Researcher: The target is small ribosomal subunit protein bS6 from Candidatus Roizmanbacteria.

Target sequence: MSTFEFTFLVDDQKSIKAVEDILALYKGKKVTEESLGKRLLEYPIDKKTSAEYFVWQIELDKASVKEFKQKLNFDKVVMRYLLLQKNLKKTLKKAK

Starting minibinder: GKEEIEKYLKLLKKESLYEMIMVESFLEAFNDKEMIEFIIKKLKEYRKEIKNPYVKEIVDQFIREKEEMLEELQ

The predicted pose of the binder on its target:
Amino acid sequence: MSTFEFTFLVDDQKSIKAVEDILALYKGKKVTEESLGKRLLEYPIDKKTSAEYFVWQIELDKASVKEFKQKLNFDKVVMRYLLLQKNLKKTLKKAK
Amino acid sequence: GKEEIEKYLKLLKKESLYEMIMVESFLEAFNDKEMIEFIIKKLKEYRKEIKNPYVKEIVDQFIREKEEMLEELQ
Repeated sequence: MSTFEFTFLVDDQKSIKAVEDILALYKGKKVTEESLGKRLLEYPIDKKTSAEYFVWQIELDKASVKEFKQKLNFDKVVMRYLLLQKNLKKTLKKAK
Repeated sequence: GKEEIEKYLKLLKKESLYEMIMVESFLEAFNDKEMIEFIIKKLKEYRKEIKNPYVKEIVDQFIREKEEMLEELQ
């Protein structure tokens, strides 16, 4: 299990549940969550001009990352996302 | 093309979360060895100009992911 910072953009509250379901499908765990609020997009995504930004800290097996991303892309549950793996040494210090 | 890749990767210099998210989506489209090599070159180049440590971490991950893809193609 590795720790990731998962940032994603949605335009529908139902997408949040879908993201949780996909995370659970790959045995991932949401550790923390934060909303950065609804923001205007610098340029439109699929004719949308705003989105709600979320930043979650998640635990996910590194071997599952590719499949997790593929599932997100295939189901189109979010508008865009960024998955950043956190340094394991930093994560252990913070968790202790 | 290479010109389009360079134009898009210049967005990294804005050092903003929105641009990082957009660049990740763009980079997912490339499976070609020549283009991946070019992307790695430019990422390393622009990485030198990045001041924000959080953005550096993101760019370093982009580089690692593309280097892994390149090794798989060989």

Modeller: Every structure and change in binding discussed here is predicted, not measured.

Researcher: Is the binder mutation p.Met69Glu neutral as far as binding goes?

Modeller: Yes, it is predicted to be neutral. Neither methionine nor glutamate at this helix 4 position keeps a lasting contact with the target. The starting design remains the parent, the best design so far, on which each round builds.

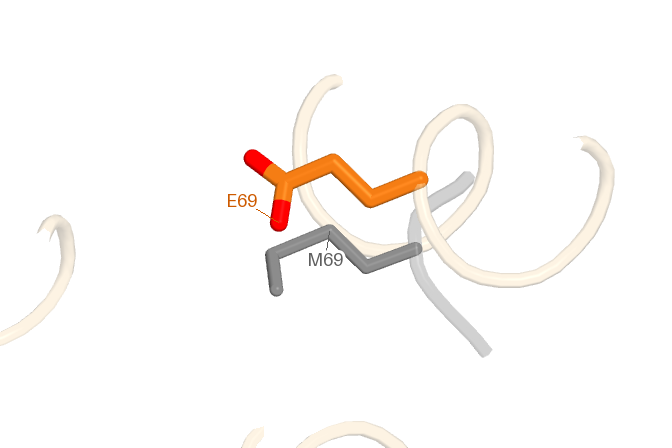
Binder p.Met69Glu is shown with the old side chain gray and the new one orange; target residues, blue in close-ups, are too distant to appear here. Dashes in these pictures mark polar contacts in a single prediction; a bond that most other predictions lack is treated as absent in the text.

Researcher: Hypothetically, would p.Tyr54Phe make binding worse or better?

Modeller: Worse, by prediction. Binder Tyr54, in helix 4, rests against target Glu5 and Leu84 and hydrogen-bonds to that glutamate. With phenylalanine, the binder cannot be placed reliably. Only the hydroxyl is removed, which suggests the hydrogen bond matters. Tyrosine stays.

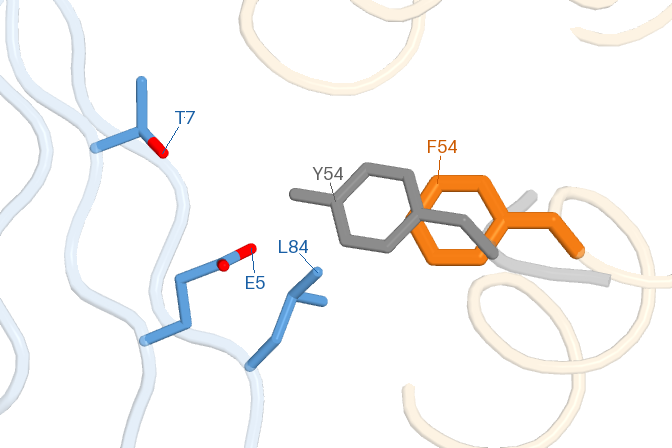
Binder p.Tyr54Phe is shown with target Glu5, Thr7 and Leu84.

Researcher: Does p.Tyr18Lys cost us anything in binding?

Modeller: Yes, predicted binding falls. Binder Tyr18, in helix 2, lies along the target loop of Leu41, Glu42 and Tyr43, hydrogen-bonding to the backbone of Tyr43. The lysine variant has no dependable placement; perhaps a charged tip substitutes poorly for the ring against this partly hydrophobic loop. The parent stands.

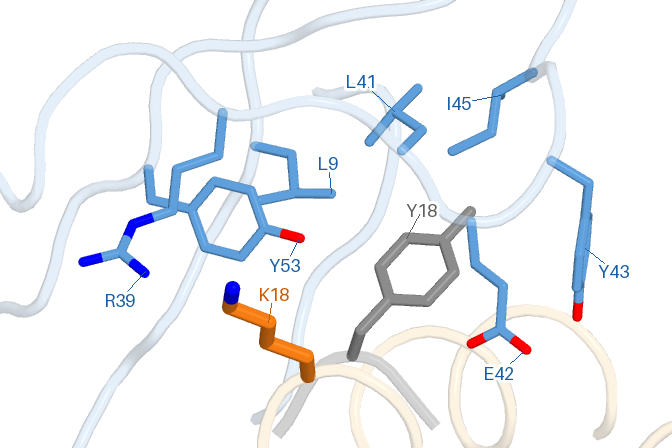
Binder p.Tyr18Lys is shown with target residues including Leu41, Glu42, Tyr43 and Ile45.

Researcher: Is p.Ile21Tyr a neutral change?

Modeller: No, it is predicted to be highly detrimental. Binder Ile21, in helix 2, nestles among target Leu9, Arg80, Tyr81 and Leu82. With tyrosine, the complex becomes uncertain, plausibly because a large, rigid ring cannot fit there. The mutation is dropped.

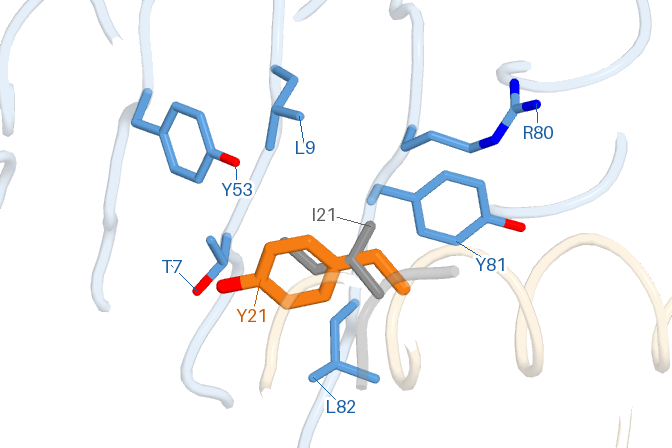
Binder p.Ile21Tyr is shown with target residues including Leu9, Arg80, Tyr81 and Leu82.

Researcher: Would p.Glu6Asp, p.Tyr18Gln and p.Ile21Met together make binding worse or better?

Modeller: Far better, in the prediction. Binder Gln18 keeps the tyrosine's loop contacts, reaches target Ile45, and adds a hydrogen bond to the backbone of target Glu42. An amide can both donate and accept hydrogen bonds, which may suit this exposed backbone. Binder Met21 touches the same residues as isoleucine did, with a more flexible chain. Position 6, in helix 1, has no lasting target contact either way.

Elsewhere, binder Ser16 gains a hydrogen bond to target Glu42, and binder Glu24 and Arg64 settle against target Tyr81 and Leu88 respectively, while binder Met22 leaves target Ile45. No single mutation can take the credit, and all three pass into the new parent.

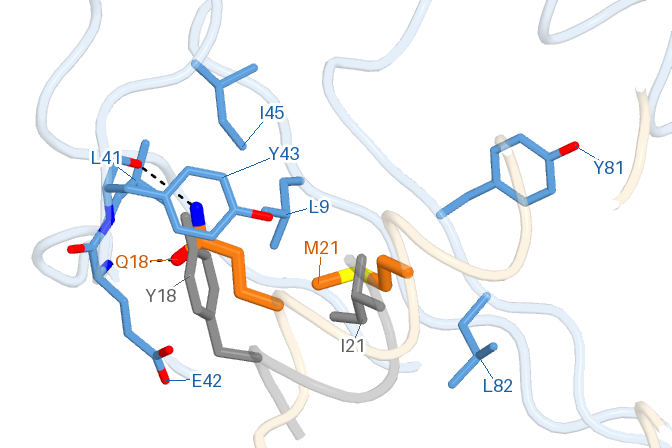
Binder p.Tyr18Gln and p.Ile21Met are shown with target Leu9, Leu41, Glu42, Tyr43, Ile45, Tyr81 and Leu82.

Researcher: Does p.Glu57Gln cost any binding?

Modeller: No, predicted binding holds about level. Binder Glu57, in helix 4, leans on target Leu84 and forms a salt bridge with target Lys86, whereas glutamine only grazes them. That bridge appears dispensable, but with no gain the parent keeps glutamate.

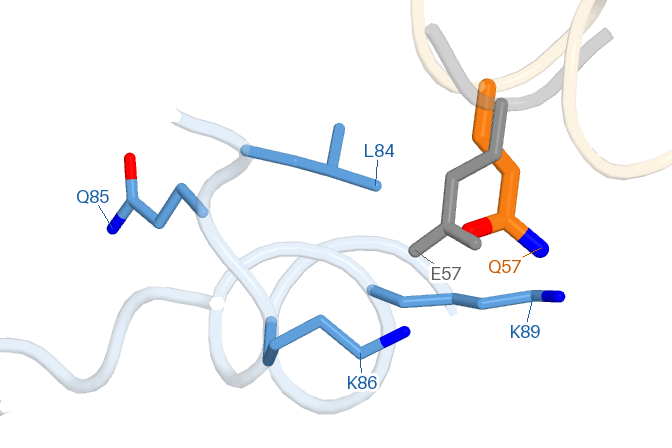
Binder p.Glu57Gln is shown with target Leu84, Gln85, Lys86 and Lys89.

Researcher: Is the combination of p.Glu19Gly, p.Met22Tyr and p.Arg64Tyr neutral?

Modeller: No, it is predicted to be detrimental. In helix 2, glycine removes binder Glu19's charge near target Glu42, but also its contact with target Tyr43. Binder Tyr22 rests on target Arg80, which methionine only brushed. In helix 4, binder Tyr64 trades target Leu88 for Lys62 and Leu92, hydrogen-bonding to the lysine.

Other gains include a salt bridge from binder Lys14 to target Glu42. However, binder Gln18 loses its hold on target Tyr43 while bonding to the backbone of target Leu40, and binder Glu68 loses its bridge to target Lys62. Glycine may also loosen the helix, but the causes cannot be separated. The parent stays.

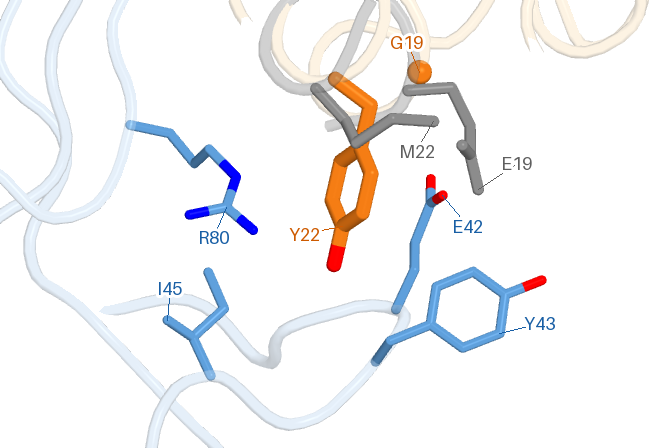
Binder p.Met22Tyr and p.Glu19Gly are shown with target Glu42, Tyr43, Ile45 and Arg80.

Researcher: Hypothetically, would p.Met20Asn, p.Glu28Gln and p.Glu65Tyr leave the binder worse or better?

Modeller: Far worse at binding, as modelled. In the parent, binder Glu28 in helix 2 and Glu65 in helix 4 both form salt bridges with target Lys69, while binder Met20 just skims target Leu82. The variant has no trustworthy bound arrangement. Removing both acids is a plausible cause, though none of these mutations is tested alone. None is kept.

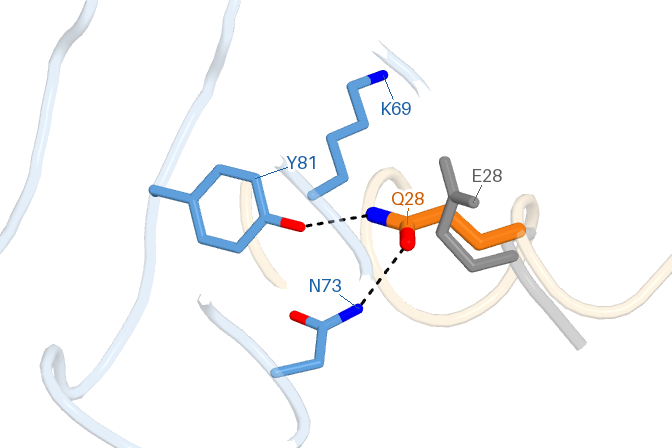
Binder p.Glu28Gln is shown with target Lys69, Asn73 and Tyr81.

Researcher: Does p.Met21Glu cost us anything?

Modeller: Yes, a great deal of predicted binding is lost. Binder Met21 sits among target Leu9, Arg80, Tyr81 and Leu82, and with glutamate the binder's position becomes unclear. Despite the nearby arginine, burying a charge in this largely hydrophobic patch is probably too costly. Methionine stays.

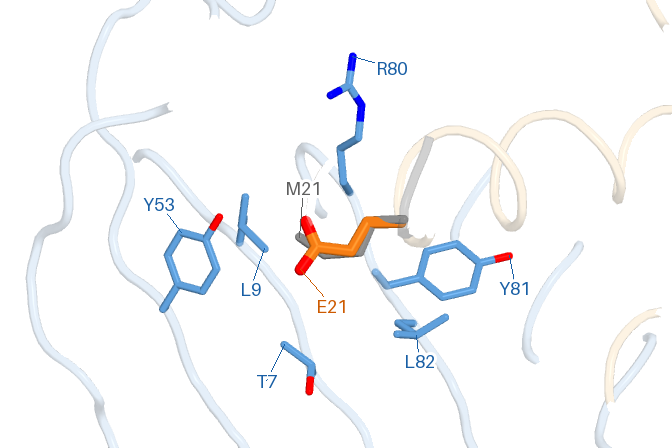
Binder p.Met21Glu is shown with target residues including Leu9, Arg80, Tyr81 and Leu82.

Researcher: Is p.Gln61Asn neutral for binding?

Modeller: No, it is predicted to be beneficial. In helix 4, both amides hydrogen-bond to the backbone of target Leu83 and Gln85 and lie against target Leu84, so the contacts do not explain the gain. Possibly the shorter chain gives up less freedom on binding. Asn61 joins the parent.

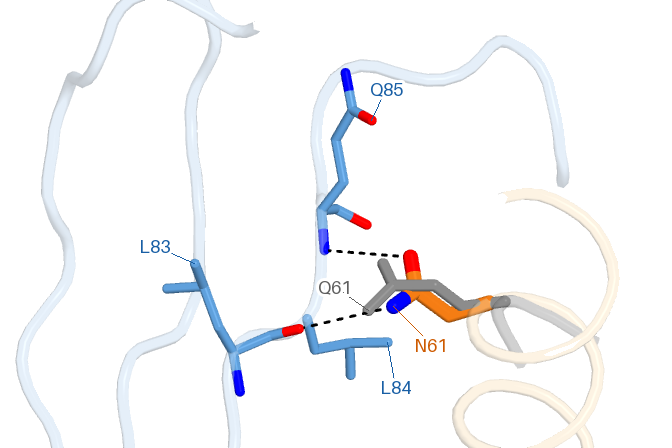
Binder p.Gln61Asn is shown with target Leu83, Leu84 and Gln85.

Researcher: Would p.Glu19Asp make binding worse or better?

Modeller: Better, according to the prediction. Binder Glu19 touches target Tyr43 but puts its negative charge near target Glu42. The shorter aspartate hydrogen-bonds to that tyrosine and no longer crowds the glutamate, which probably eases repulsion. Asp19 is carried forward.

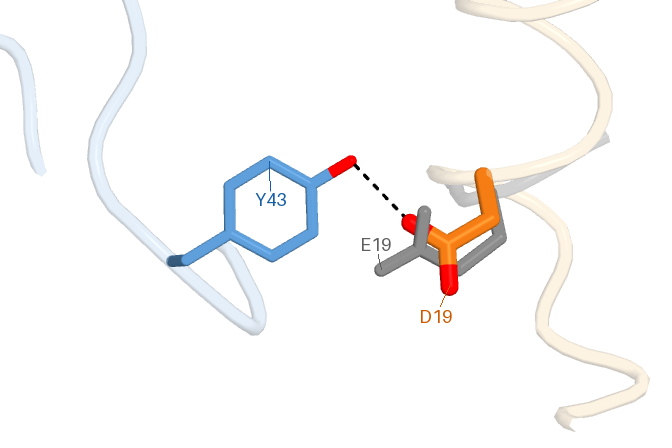
Binder p.Glu19Asp is shown with target Tyr43.

Researcher: Do p.Glu28Asp, p.Lys66Gln and p.Met69Glu together cost any binding?

Modeller: No, computed binding is about the same. Binder Asp28 keeps the salt bridge to target Lys69, trading close packing there for hydrogen bonds to target Asn73 and Tyr81. Binder Glu69 pairs with target Lys66, while the binder's own position 66 has no stable contact before or after. Binder Gln18 gains a hydrogen bond to target Tyr43, but binder Glu24 loses its bond to the backbone of target Leu83. Gains and losses may cancel, and the parent is unchanged.

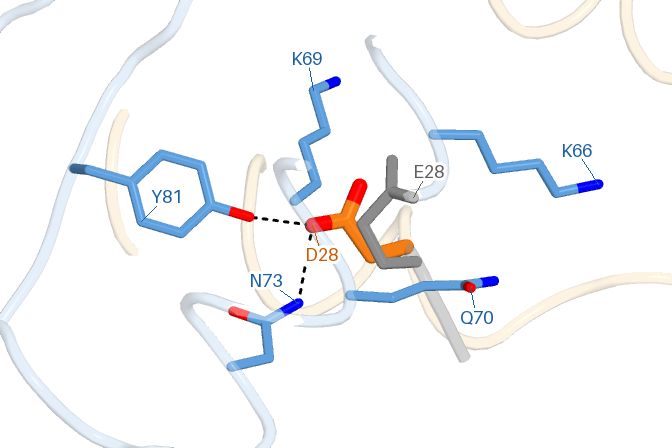
Binder p.Glu28Asp is shown with target residues including Lys69, Asn73 and Tyr81.

Researcher: Is p.Pro53Glu a neutral change?

Modeller: Yes, neutral by prediction. Neither residue at this helix 4 position engages the target consistently, so the parent retains proline.

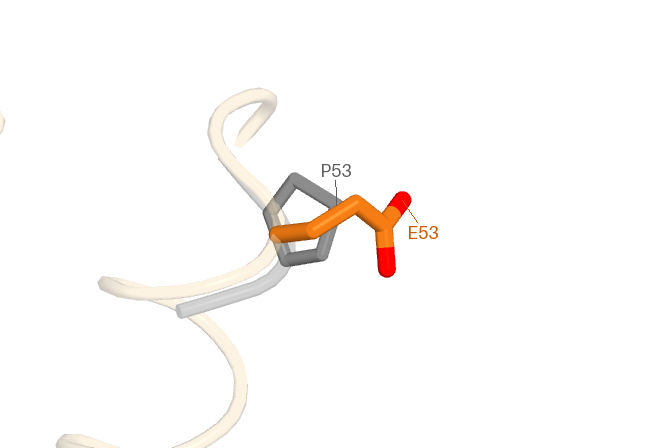
Binder p.Pro53Glu is shown with no target residue near enough to draw.

Researcher: On the current parent, would p.Met69Glu alone make binding worse or better?

Modeller: Neither, as modelled. Binder Met69 now brushes target Lys66, and glutamate makes a salt bridge with it. An exposed ion pair may only repay the cost of displacing water. Methionine stays.

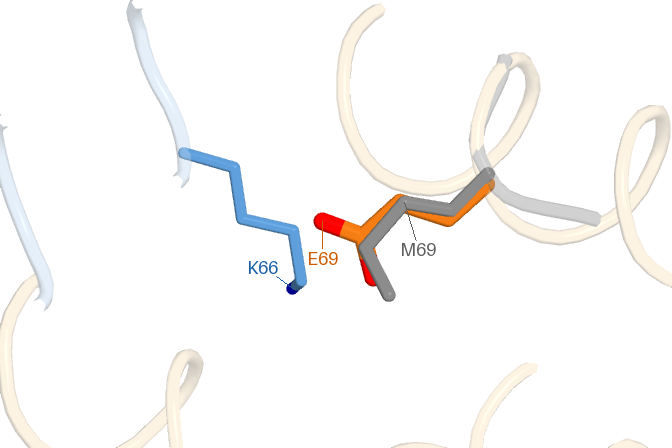
Binder p.Met69Glu is shown with target Lys66.

Researcher: Do p.Met21Leu, p.Glu57Lys and p.Glu68Gln cost us anything?

Modeller: Yes, predicted binding weakens. Binder Leu21 retains methionine's current neighbours, target Thr7, Leu9, Arg80 and Tyr81, and adds target Tyr53 and Leu82. But binder Lys57 replaces a salt bridge with a like charge beside target Lys86, and binder Gln68, also in helix 4, gives up the bridge to target Lys62. Binder Leu17 and Met22 gain packing, while binder Glu24 loses its backbone bond to target Leu83. The charge changes may outweigh the extra packing, though leucine's own effect is unknown. The parent stands.

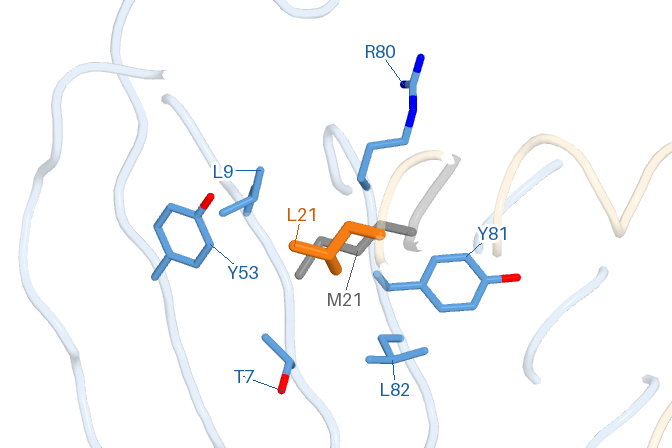
Binder p.Met21Leu is shown with target Thr7, Leu9, Tyr53, Arg80, Tyr81 and Leu82.

Researcher: Is p.Glu24Val neutral as far as binding goes?

Modeller: No, it is predicted to be severely detrimental. Binder Glu24, in helix 2, forms a salt bridge with target Lys69, lies against target Tyr81 and Leu82, and hydrogen-bonds to the backbone of target Leu83. Valine keeps only the Leu82 contact. Despite some new contacts elsewhere, binder Asn61 loses its bond to target Leu83, and binder Phe62 and Arg64 leave target Leu82 and Leu88. The glutamate seems to help seat both helices, and it stays.

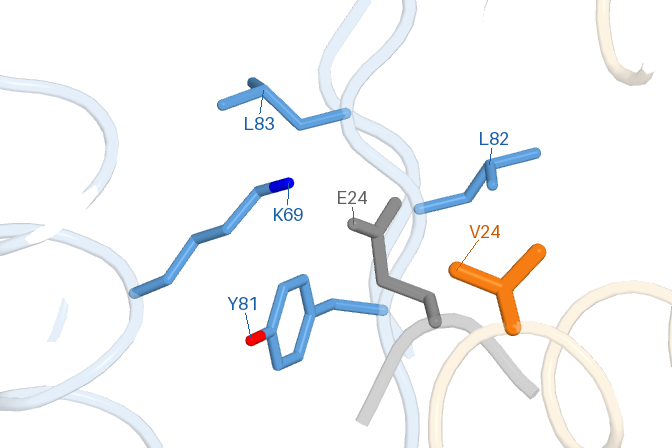
Binder p.Glu24Val is shown with target Lys69, Tyr81, Leu82 and Leu83.

Researcher: Which design is best overall?

Modeller: The one carrying p.Glu6Asp, p.Tyr18Gln, p.Glu19Asp, p.Ile21Met and p.Gln61Asn. Its interface is modelled with confidence, and it is predicted to bind far better than the start.

Final sequence: GKEEIDKYLKLLKKESLQDMMMVESFLEAFNDKEMIEFIIKKLKEYRKEIKNPYVKEIVDNFIREKEEMLEELQ

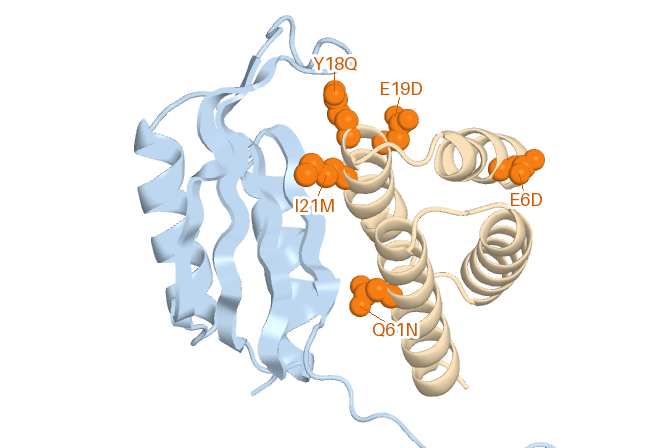
The whole final complex is shown with the target pale blue, the binder pale orange, and side chains that differ from the start as orange spheres.

Researcher: What does this target want from a binder?

Modeller: The predictions favor hydrophobic packing surrounded by well-placed polar groups, supplied mainly by helices 2 and 4. Binder position 21 suits a nonaromatic hydrophobic chain such as methionine against target Leu9 and Tyr81, while binder Ile58 and Phe62, neither of them varied, cover target Leu82.

They favor amides facing exposed target backbone: binder Asn61 at target Leu83 and Gln85, and probably binder Gln18 at target Glu42 and Tyr43, although that mutation is never isolated. They also favor the hydroxyl of binder Tyr54 beside target Glu5, a short acid at binder position 19, and acids around target Lys69, most clearly binder Glu24, with Glu28 and Glu65 as likely support.

They argue against tyrosine or glutamate at binder position 21, lysine at 18, valine at 24 and, more tentatively, like charges beside target Glu42 or Lys86. Adding a peripheral salt bridge, as at binder position 69, brings no predicted gain.